# Nanobody variants against an FeS cluster biogenesis protein

The target is a bacterial FeS cluster biogenesis domain-containing protein.

Target sequence: MQVDNLIQVSAAARQELLRLGGAELRSAGFLRLVVVPGGCTGLTYEMGIDSVQTPFDRLLYKDEELHVVTDGSSFRYLKGLSIDYSADLVKAGFRFLNPNAAASCGCGSSFSAQEEAAG

Starting nanobody, numbered sequentially along the chain: QVQLVESGGGLVQAGGSLRLSCAASGSLSKFRYVGWYRQAPGKQREVVATSTVGLPDEYADSVKGRFTISRDNDKNTVDLQMNNLKPEDTADYYCRASRITYFGRFESYWGQGTQVTVSS

Predicted structure:
């Protein structure tokens, strides 16, 4: 049951993911989170519900009801990520705080990769 | 919508070789994950090999060194070369293609399968 989670998912984000994912996510499904080219700063987050797991998947987060996985290509960009959710009436949405980001779009949904610096 | 059609299955002697092919009705280059799975009677479907954008090809331990996946975006096919076949490789083999689309949706498509029987 207890696993070392590689990302942080706030209580608000967890609750919203489970609400959006419904019965599918709570039963056999899991959330697949990946990084793709796009957005104003070059990379963006995408996520979707999948039910087909392989040994090649990289586990990011697991609790009783929510499992989040990725692939090896995205893993290095996602390790250490914090996912939050704001129910703000003006701008509700998920927030991504990424220690691997060199820059982020003002909306928080896109980022550029942090260069690998010496030390 | 994409349709996937497998071909190349059949009966083969142990130690033999077989090449499976999966033809897509649309562009395979848009799919982040393309792979081969198999299901023996009464068992759960299991991954055999995957081709994932940005990664070397990955293989189940039971087939590593014997099977080779190859994706051909010009022909819109993904093939599985199976060498040194064993009776334990007997199964229905399925092609899968998947991607995350807009609105956080994950799209996944399966072929209908092709039967491989390896006789001892």
């Amino acid at each position: 049951m207890q696993v070392d989670n590689l990302i942080q998912v706030s209580a608000a984000a967890r609750q919203e993911l489970l609400r959006l994912g419904g019965a599918e996510l709570r039963s056999a499904g899991f959330l697949r989170l990946v990084v793709v080219p796009g957005g104003c700063t070059g990379l963006t987050y995408e996520m979707g519900i999948d039910s087909v797991q392989t040994p090649f998947d990289r586990l990011l987060y697991k609790d009783e009801e929510l499992h989040v996985v990725t692939d090896g290509s995205s893993f290095r960009y996602l390790k250490g990520l914090s996912i939050d959710y704001s129910a703000d009436l003006v701008k509700a949405g998920f927030r991504f705080l990424n220690p691997n980001a060199a820059a982020s779009c003002g909306c928080g949904s896109s980022f550029s990769a942090q260069e690998e610096a010496a030390g | 919508q994409v349709q996937l059609v497998e071909s190349g299955g059949g009966l083969v002697q142990a130690g033999g070789s077989l090449r499976l092919s999966c033809a897509a009705s649309g562009s395979l280059s848009k799919f982040r994950y393309v792979g081969w799975y198999r299901q023996a009677p009464g068992k759960q479907r299991e991954v055999v090999a995957t081709s994932t954008v940005g990664l070397p090809d990955e293989y189940a331990d039971s087939v590593k060194g014997r099977f080779t996946i190859s994706r051909d975006n010009d022909k819109n096919t993904v093939d599985l070369q199976m060498n040194n076949l064993k009776p334990e490789d007997t199964a229905d083999y399925y092609c899968r293609a998947s991607r995350i689309t807009y609105f956080g949706r994950f799209e996944s498509y399966w072929g209908q399968g092709t039967q491989v029987t390896v006789s001892s």

All structures and binding changes here come from computational prediction, not measurement.

## Variant 1

Q: What do R96T and I100L do together?

A: The variant comes out far behind the starting design in the prediction. In the binder's CDR3, R96 forms a salt bridge with target D50 and touches V52, while I100 rests on target V34, E46 and M47. Threonine cannot keep that charge pair, a possible cause, but the variant has no reliable pose to inspect.

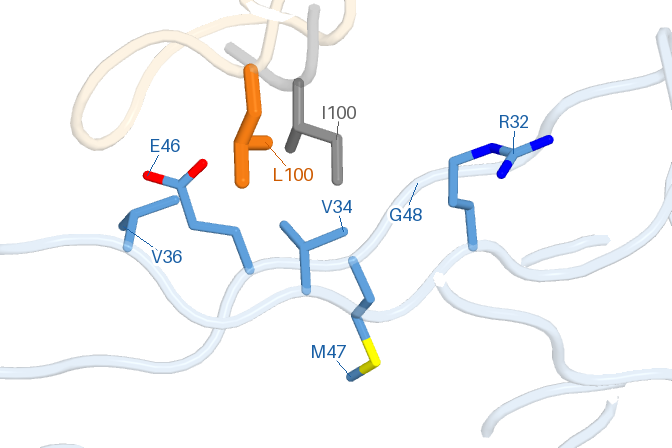
I100L, overlaid on the earlier pose near target V34, E46 and M47, with the old side chain gray, the new one orange and target residues blue. Dashes in these pictures mark polar contacts in a single prediction; the text follows the consensus of the predictions, so the two can differ.

## Variant 2

Q: How does R96D fare with T101R, also in CDR3?

A: Predicted binding is much weaker, with no dependable pose. Aspartate at 96 would face the like charge of target D50, which may repel it. Binder T101 only grazes target E46, and the effect of arginine there cannot be separated out.

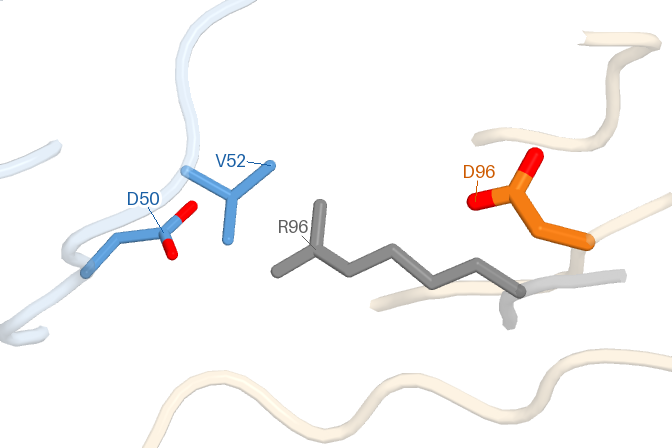
R96D beside target D50 and V52.

## Variant 3

Q: What follows from L55R and I100A?

A: This pair falls behind in the prediction, and its placement is uncertain. Binder L55, in CDR2, lies against target G72 and S73. Arginine adds charge there, while alanine shortens the side chain covering target V34 and M47, so both may cost nonpolar contact.

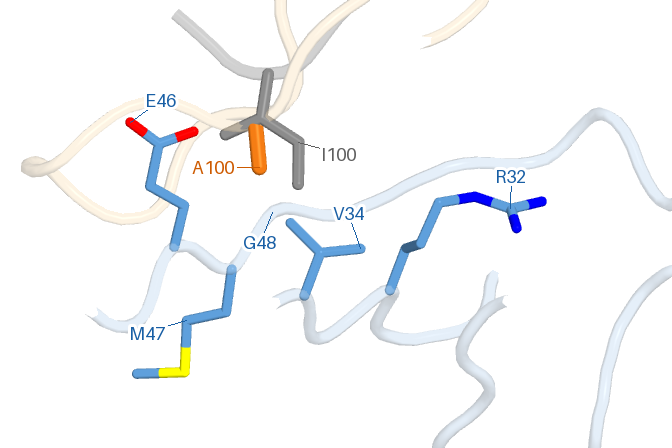
I100A near target V34, E46 and M47.

## Variant 4

Q: What happens with Y33E and R105I?

A: The nanobody is predicted to bind far more weakly and finds no clear pose. Binder Y33, in CDR1, sits against target R32 and D71 and hydrogen-bonds to D71. Glutamate removes the ring and brings negative charge near that aspartate, a plausible penalty. Binder R105, in CDR3, only brushes target M47 and G48.

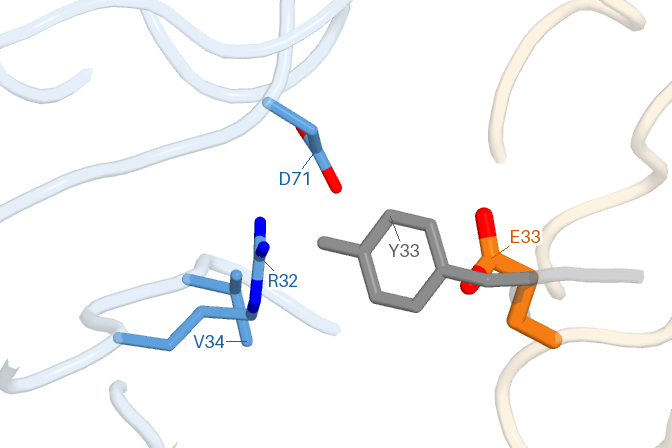
Y33E with target R32, V34 and D71.

## Variant 5

Q: Where do R96K and R105V leave the design?

A: They leave it far behind in the prediction, without a trustworthy pose. Lysine keeps the positive charge facing target D50 but has a shorter reach than arginine. Either that difference or the loss of binder R105 could matter.

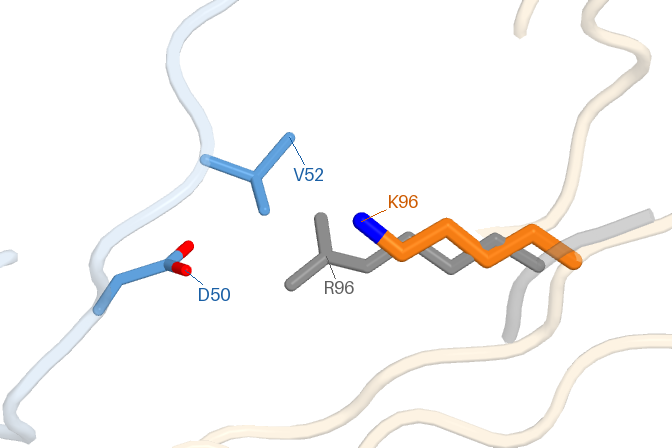
R96K beside target D50 and V52.

## Variant 6

Q: What is the effect of R32F with R96Y?

A: Modelled binding weakens sharply, and no pose is convincing. The binder's R32, in CDR1, touches target V34, forms a salt bridge with D71 and hydrogen-bonds to S74. Two aromatic rings now replace arginines that paired with target aspartates, which probably contributes.

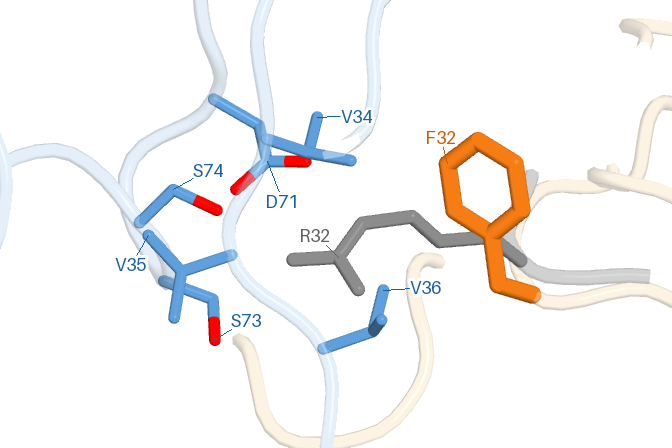
R32F, overlaid on the earlier pose near target V34, D71 and S74.

## Variant 7

Q: How do Y33H and G104L compare with the current lead?

A: They trail it widely in the prediction, with the pose unresolved. Histidine is shorter than tyrosine and may not reach target D71 in the same way. Binder G104, in CDR3, makes only slight contact with target M47, G48 and I49, and what leucine does there is unknown.

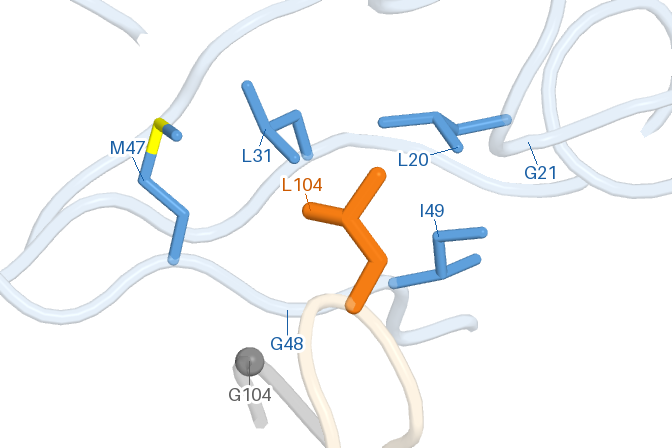
G104L near target L20, M47, G48 and I49.

## Variant 8

Q: What does Y33I do alone?

A: It is predicted to bind much more weakly, with no reliable pose. This single replacement shows that position 33 matters. Isoleucine has neither a flat ring to lay against target R32 nor a hydroxyl for D71, so hydrophobicity alone seems insufficient.

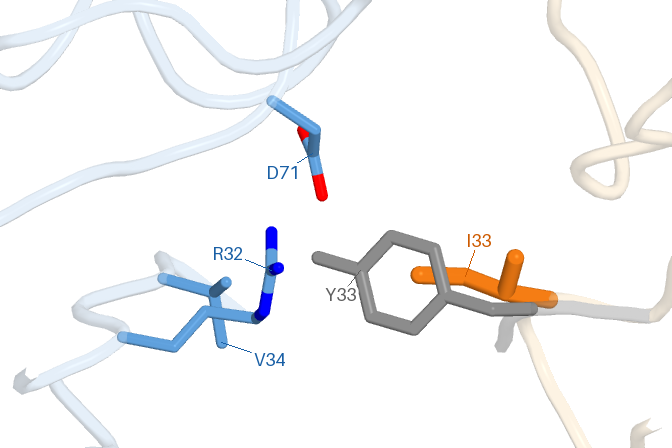
Y33I, overlaid on the earlier pose near target R32, V34 and D71.

## Variant 9

Q: What comes of R32T and F106N?

A: The variant comes out behind in the prediction and cannot be placed with confidence. Binder F106, in CDR3, covers target R32, G48 and D50. Asparagine offers less surface, and threonine at binder 32 cannot form the salt bridge to target D71. Either loss could be responsible.

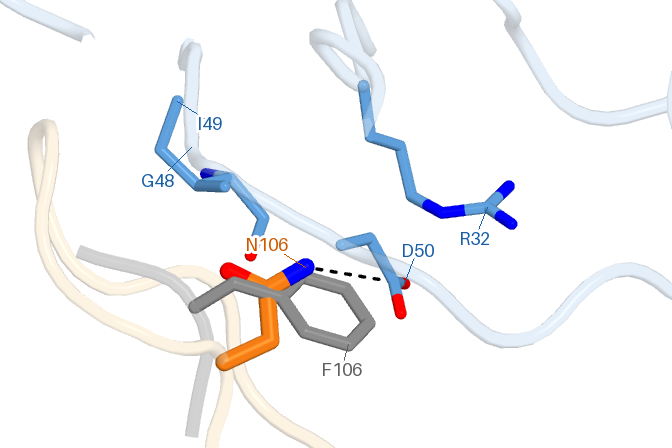
F106N near target R32, G48 and D50.

## Variant 10

Q: How does Y33I fare alongside G104F?

A: Predicted binding is far weaker, and the pose is uncertain. Y33I, which gives up the hydrogen bond to target D71, has a large cost by itself, so this result says little about phenylalanine at 104.

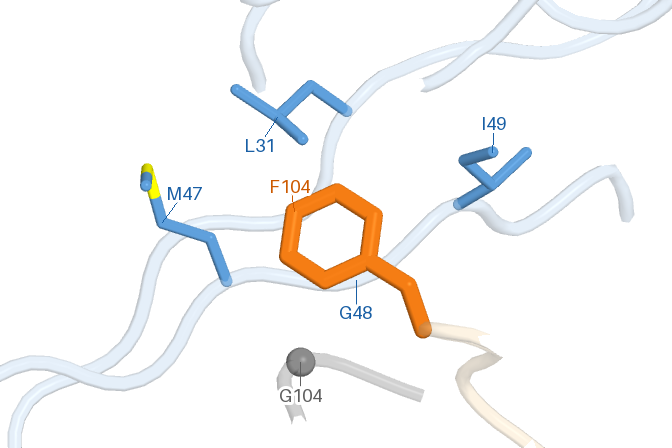
G104F near target L31, M47, G48 and I49.

## Variant 11

Q: What happens when I100L is paired with G104N?

A: The variant comes out ahead in the prediction and becomes the current lead. Binder L100 keeps isoleucine's contacts with target V34, E46 and M47 and adds target R32. Binder N104 still touches the target only lightly, now including L20, and binder F106 gains contact with target I49. CDR3 may fit more snugly, though neither replacement can take sole credit. Leucine's presence here also points to R96T as the likelier problem in variant 1.

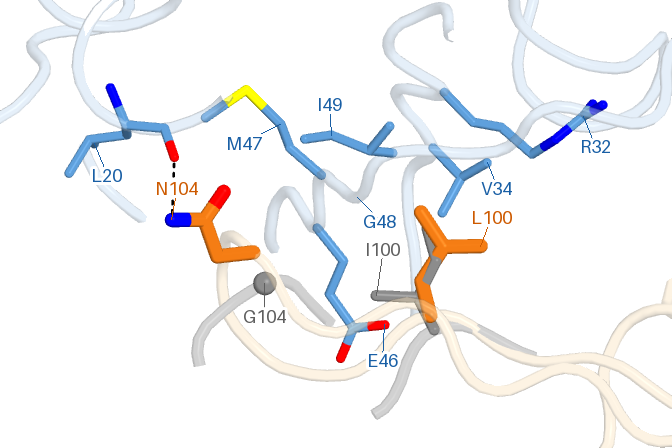
I100L and G104N with target L20, R32, V34, E46, M47, G48 and I49.

## Variant 12

Q: What does Y33R do to the current lead?

A: It sets the design far back in the prediction, leaving no dependable pose. Arginine could in principle pair with target D71, but it would also approach the positive target R32. Tyrosine's neutral ring and hydroxyl seem better suited to this mixed-charge spot.

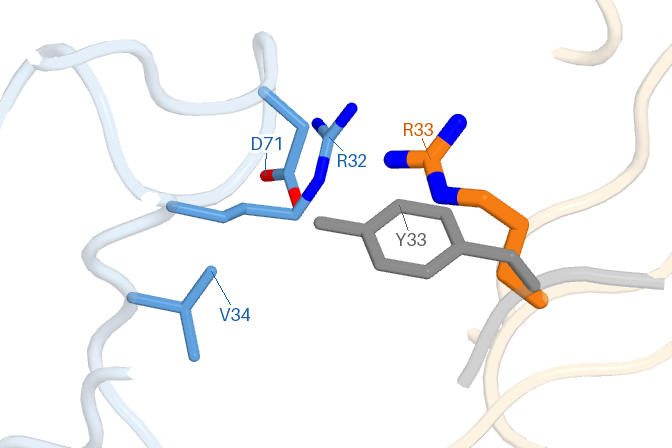
Y33R, overlaid on the earlier pose near target R32, V34 and D71.

## Variant 13

Q: What is the result of F106H?

A: The variant is predicted to bind far more weakly, and its pose is unclear. In the current lead, binder F106 lies over target G48, I49 and D50. Histidine's smaller, more polar ring probably covers this stretch of strand less well.

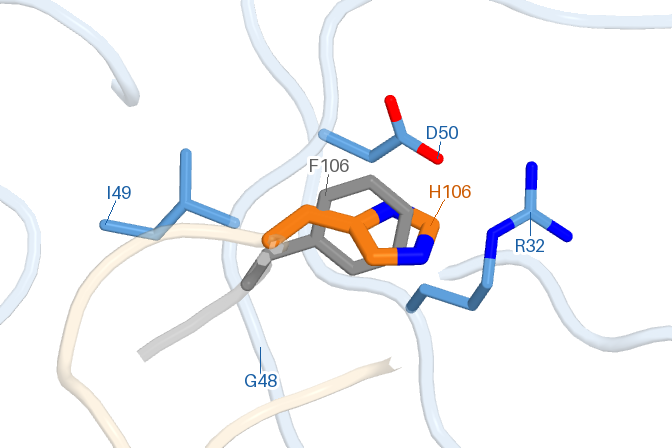
F106H near target G48, I49 and D50.

## Variant 14

Q: How do Y33Q and F106Y perform together?

A: They come out behind in the prediction. Binder Q33 hardly reaches target D71, losing tyrosine's packing and hydrogen bond. Binder Y106 touches target R32, E46, G48 and D50, hydrogen-bonds to E46 and pairs backbone to backbone with I49.

The pose shifts. Binder V53, N104 and R105 gain interactions with target P37, I49 and E24, respectively, while binder Y37, L55 and R96 lose theirs with target V52, G72 and D50. Losing Y33 may outweigh the gains, but the two replacements are not separated.

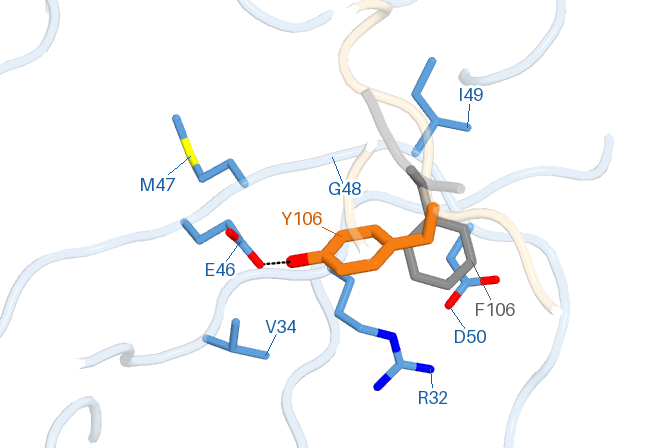
F106Y with target R32, E46, G48, I49 and D50.

## Variant 15

Q: What about Y33E with F106R?

A: Modelled binding drops steeply, with no credible pose. Both aromatic side chains give way to charged ones. Arginine might pair with target D50, but any such benefit appears too small to offset the lost rings.

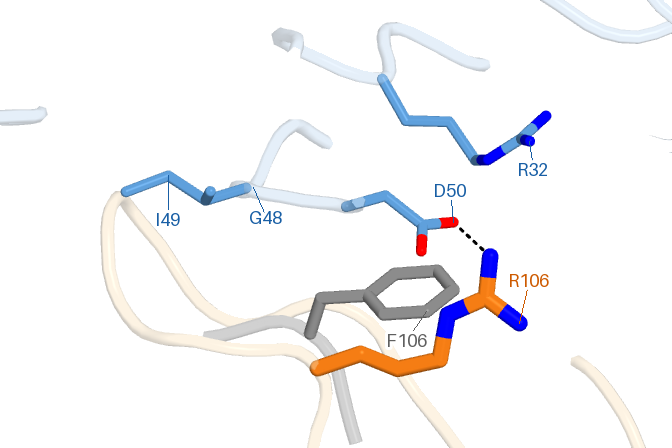
F106R near target R32, G48, I49 and D50.

## Variant 16

Q: What does F106W do alone?

A: It is predicted to bind more tightly and becomes the current lead. Binder W106 keeps the contacts with target G48, I49 and D50 and extends to target R32 and V34. It also hydrogen-bonds to the backbone of target R32 and pairs backbone to backbone with I49. A broad ring with an NH donor seems to suit these strands.

Binder R32 and N104 gain hydrogen bonds to the backbone of target V35 and I49, respectively, and binder R105 forms a salt bridge with target E24. Binder L100 loses contact with target R32 and V34. Binder R96 loses its salt bridge to target D50, so that pairing is evidently dispensable here.

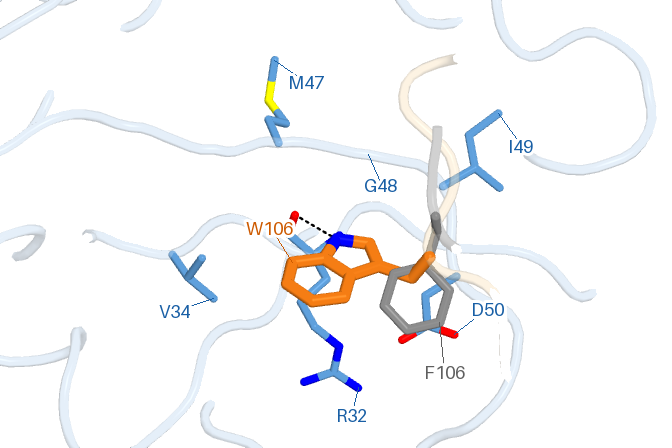
F106W with target R32, V34, G48, I49 and D50.

## Variant 17

Q: What do D57G and N104F do together?

A: The pair comes out ahead in the prediction and is kept. Binder F104 retains the backbone hydrogen bond with target I49 and nestles against target L17, L20, L31, M47, G48 and I49, a hydrophobic patch spanning helix and strands. Binder position 57, in CDR2, has no lasting target contact before or after, though nearby T52 now touches target D71 and V53 gains a backbone hydrogen bond to target S73. The ring's packing is the more visible explanation, but glycine may help by reshaping CDR2.

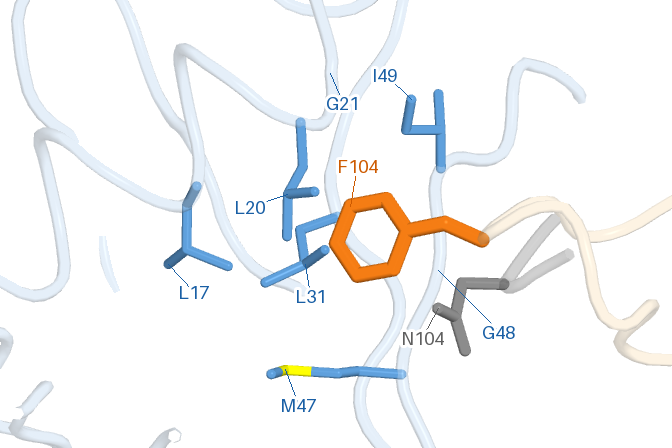
N104F with target L17, L20, L31, M47, G48 and I49.

## The resulting design

Variant 17 is the best overall, far ahead of the start in the prediction and with a confidently modelled interface. Relative to the start, it carries D57G, I100L, G104F and F106W.

Final sequence: QVQLVESGGGLVQAGGSLRLSCAASGSLSKFRYVGWYRQAPGKQREVVATSTVGLPGEYADSVKGRFTISRDNDKNTVDLQMNNLKPEDTADYYCRASRLTYFFRWESYWGQGTQVTVSS

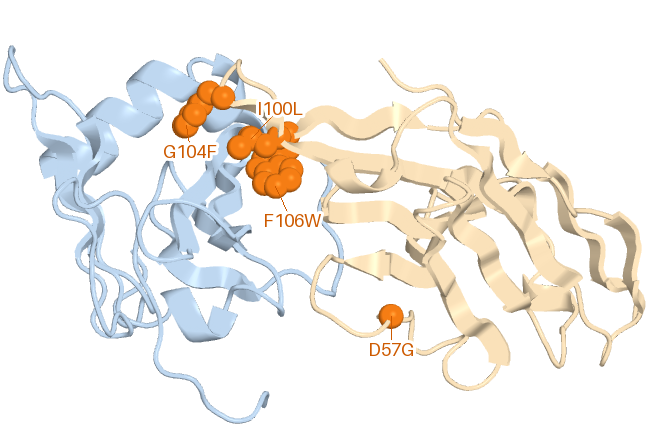
The whole final complex, with the target pale blue, the binder pale orange and side chains that differ from the start as orange spheres.

## What the predictions favor

The predictions favor large aromatic side chains in CDR3: tryptophan at binder 106, across target R32, V34 and G48 to D50, and phenylalanine at 104, on the patch around target L17, L20 and L31. Both also hydrogen-bond to the backbone of target I49. Beside them, binder L100 covers target E46 and M47, and binder R105 pairs with target E24.

In CDR1, they favor tyrosine at 33, which packs against target R32 and hydrogen-bonds to D71, and arginine at 32, which bonds to target V35, D71 and S74. Binder V47, T50 and E58 meet target F56, while binder L55 and R96 rest on target G72 and S73 and on V52, respectively.

The clearest things to avoid are replacing binder Y33 and putting a smaller polar side chain at 106. Replacements of binder R32, L55 and R96, and alanine at 100, also fall behind in the predictions, but each is tested only alongside another change, so its own cost is uncertain.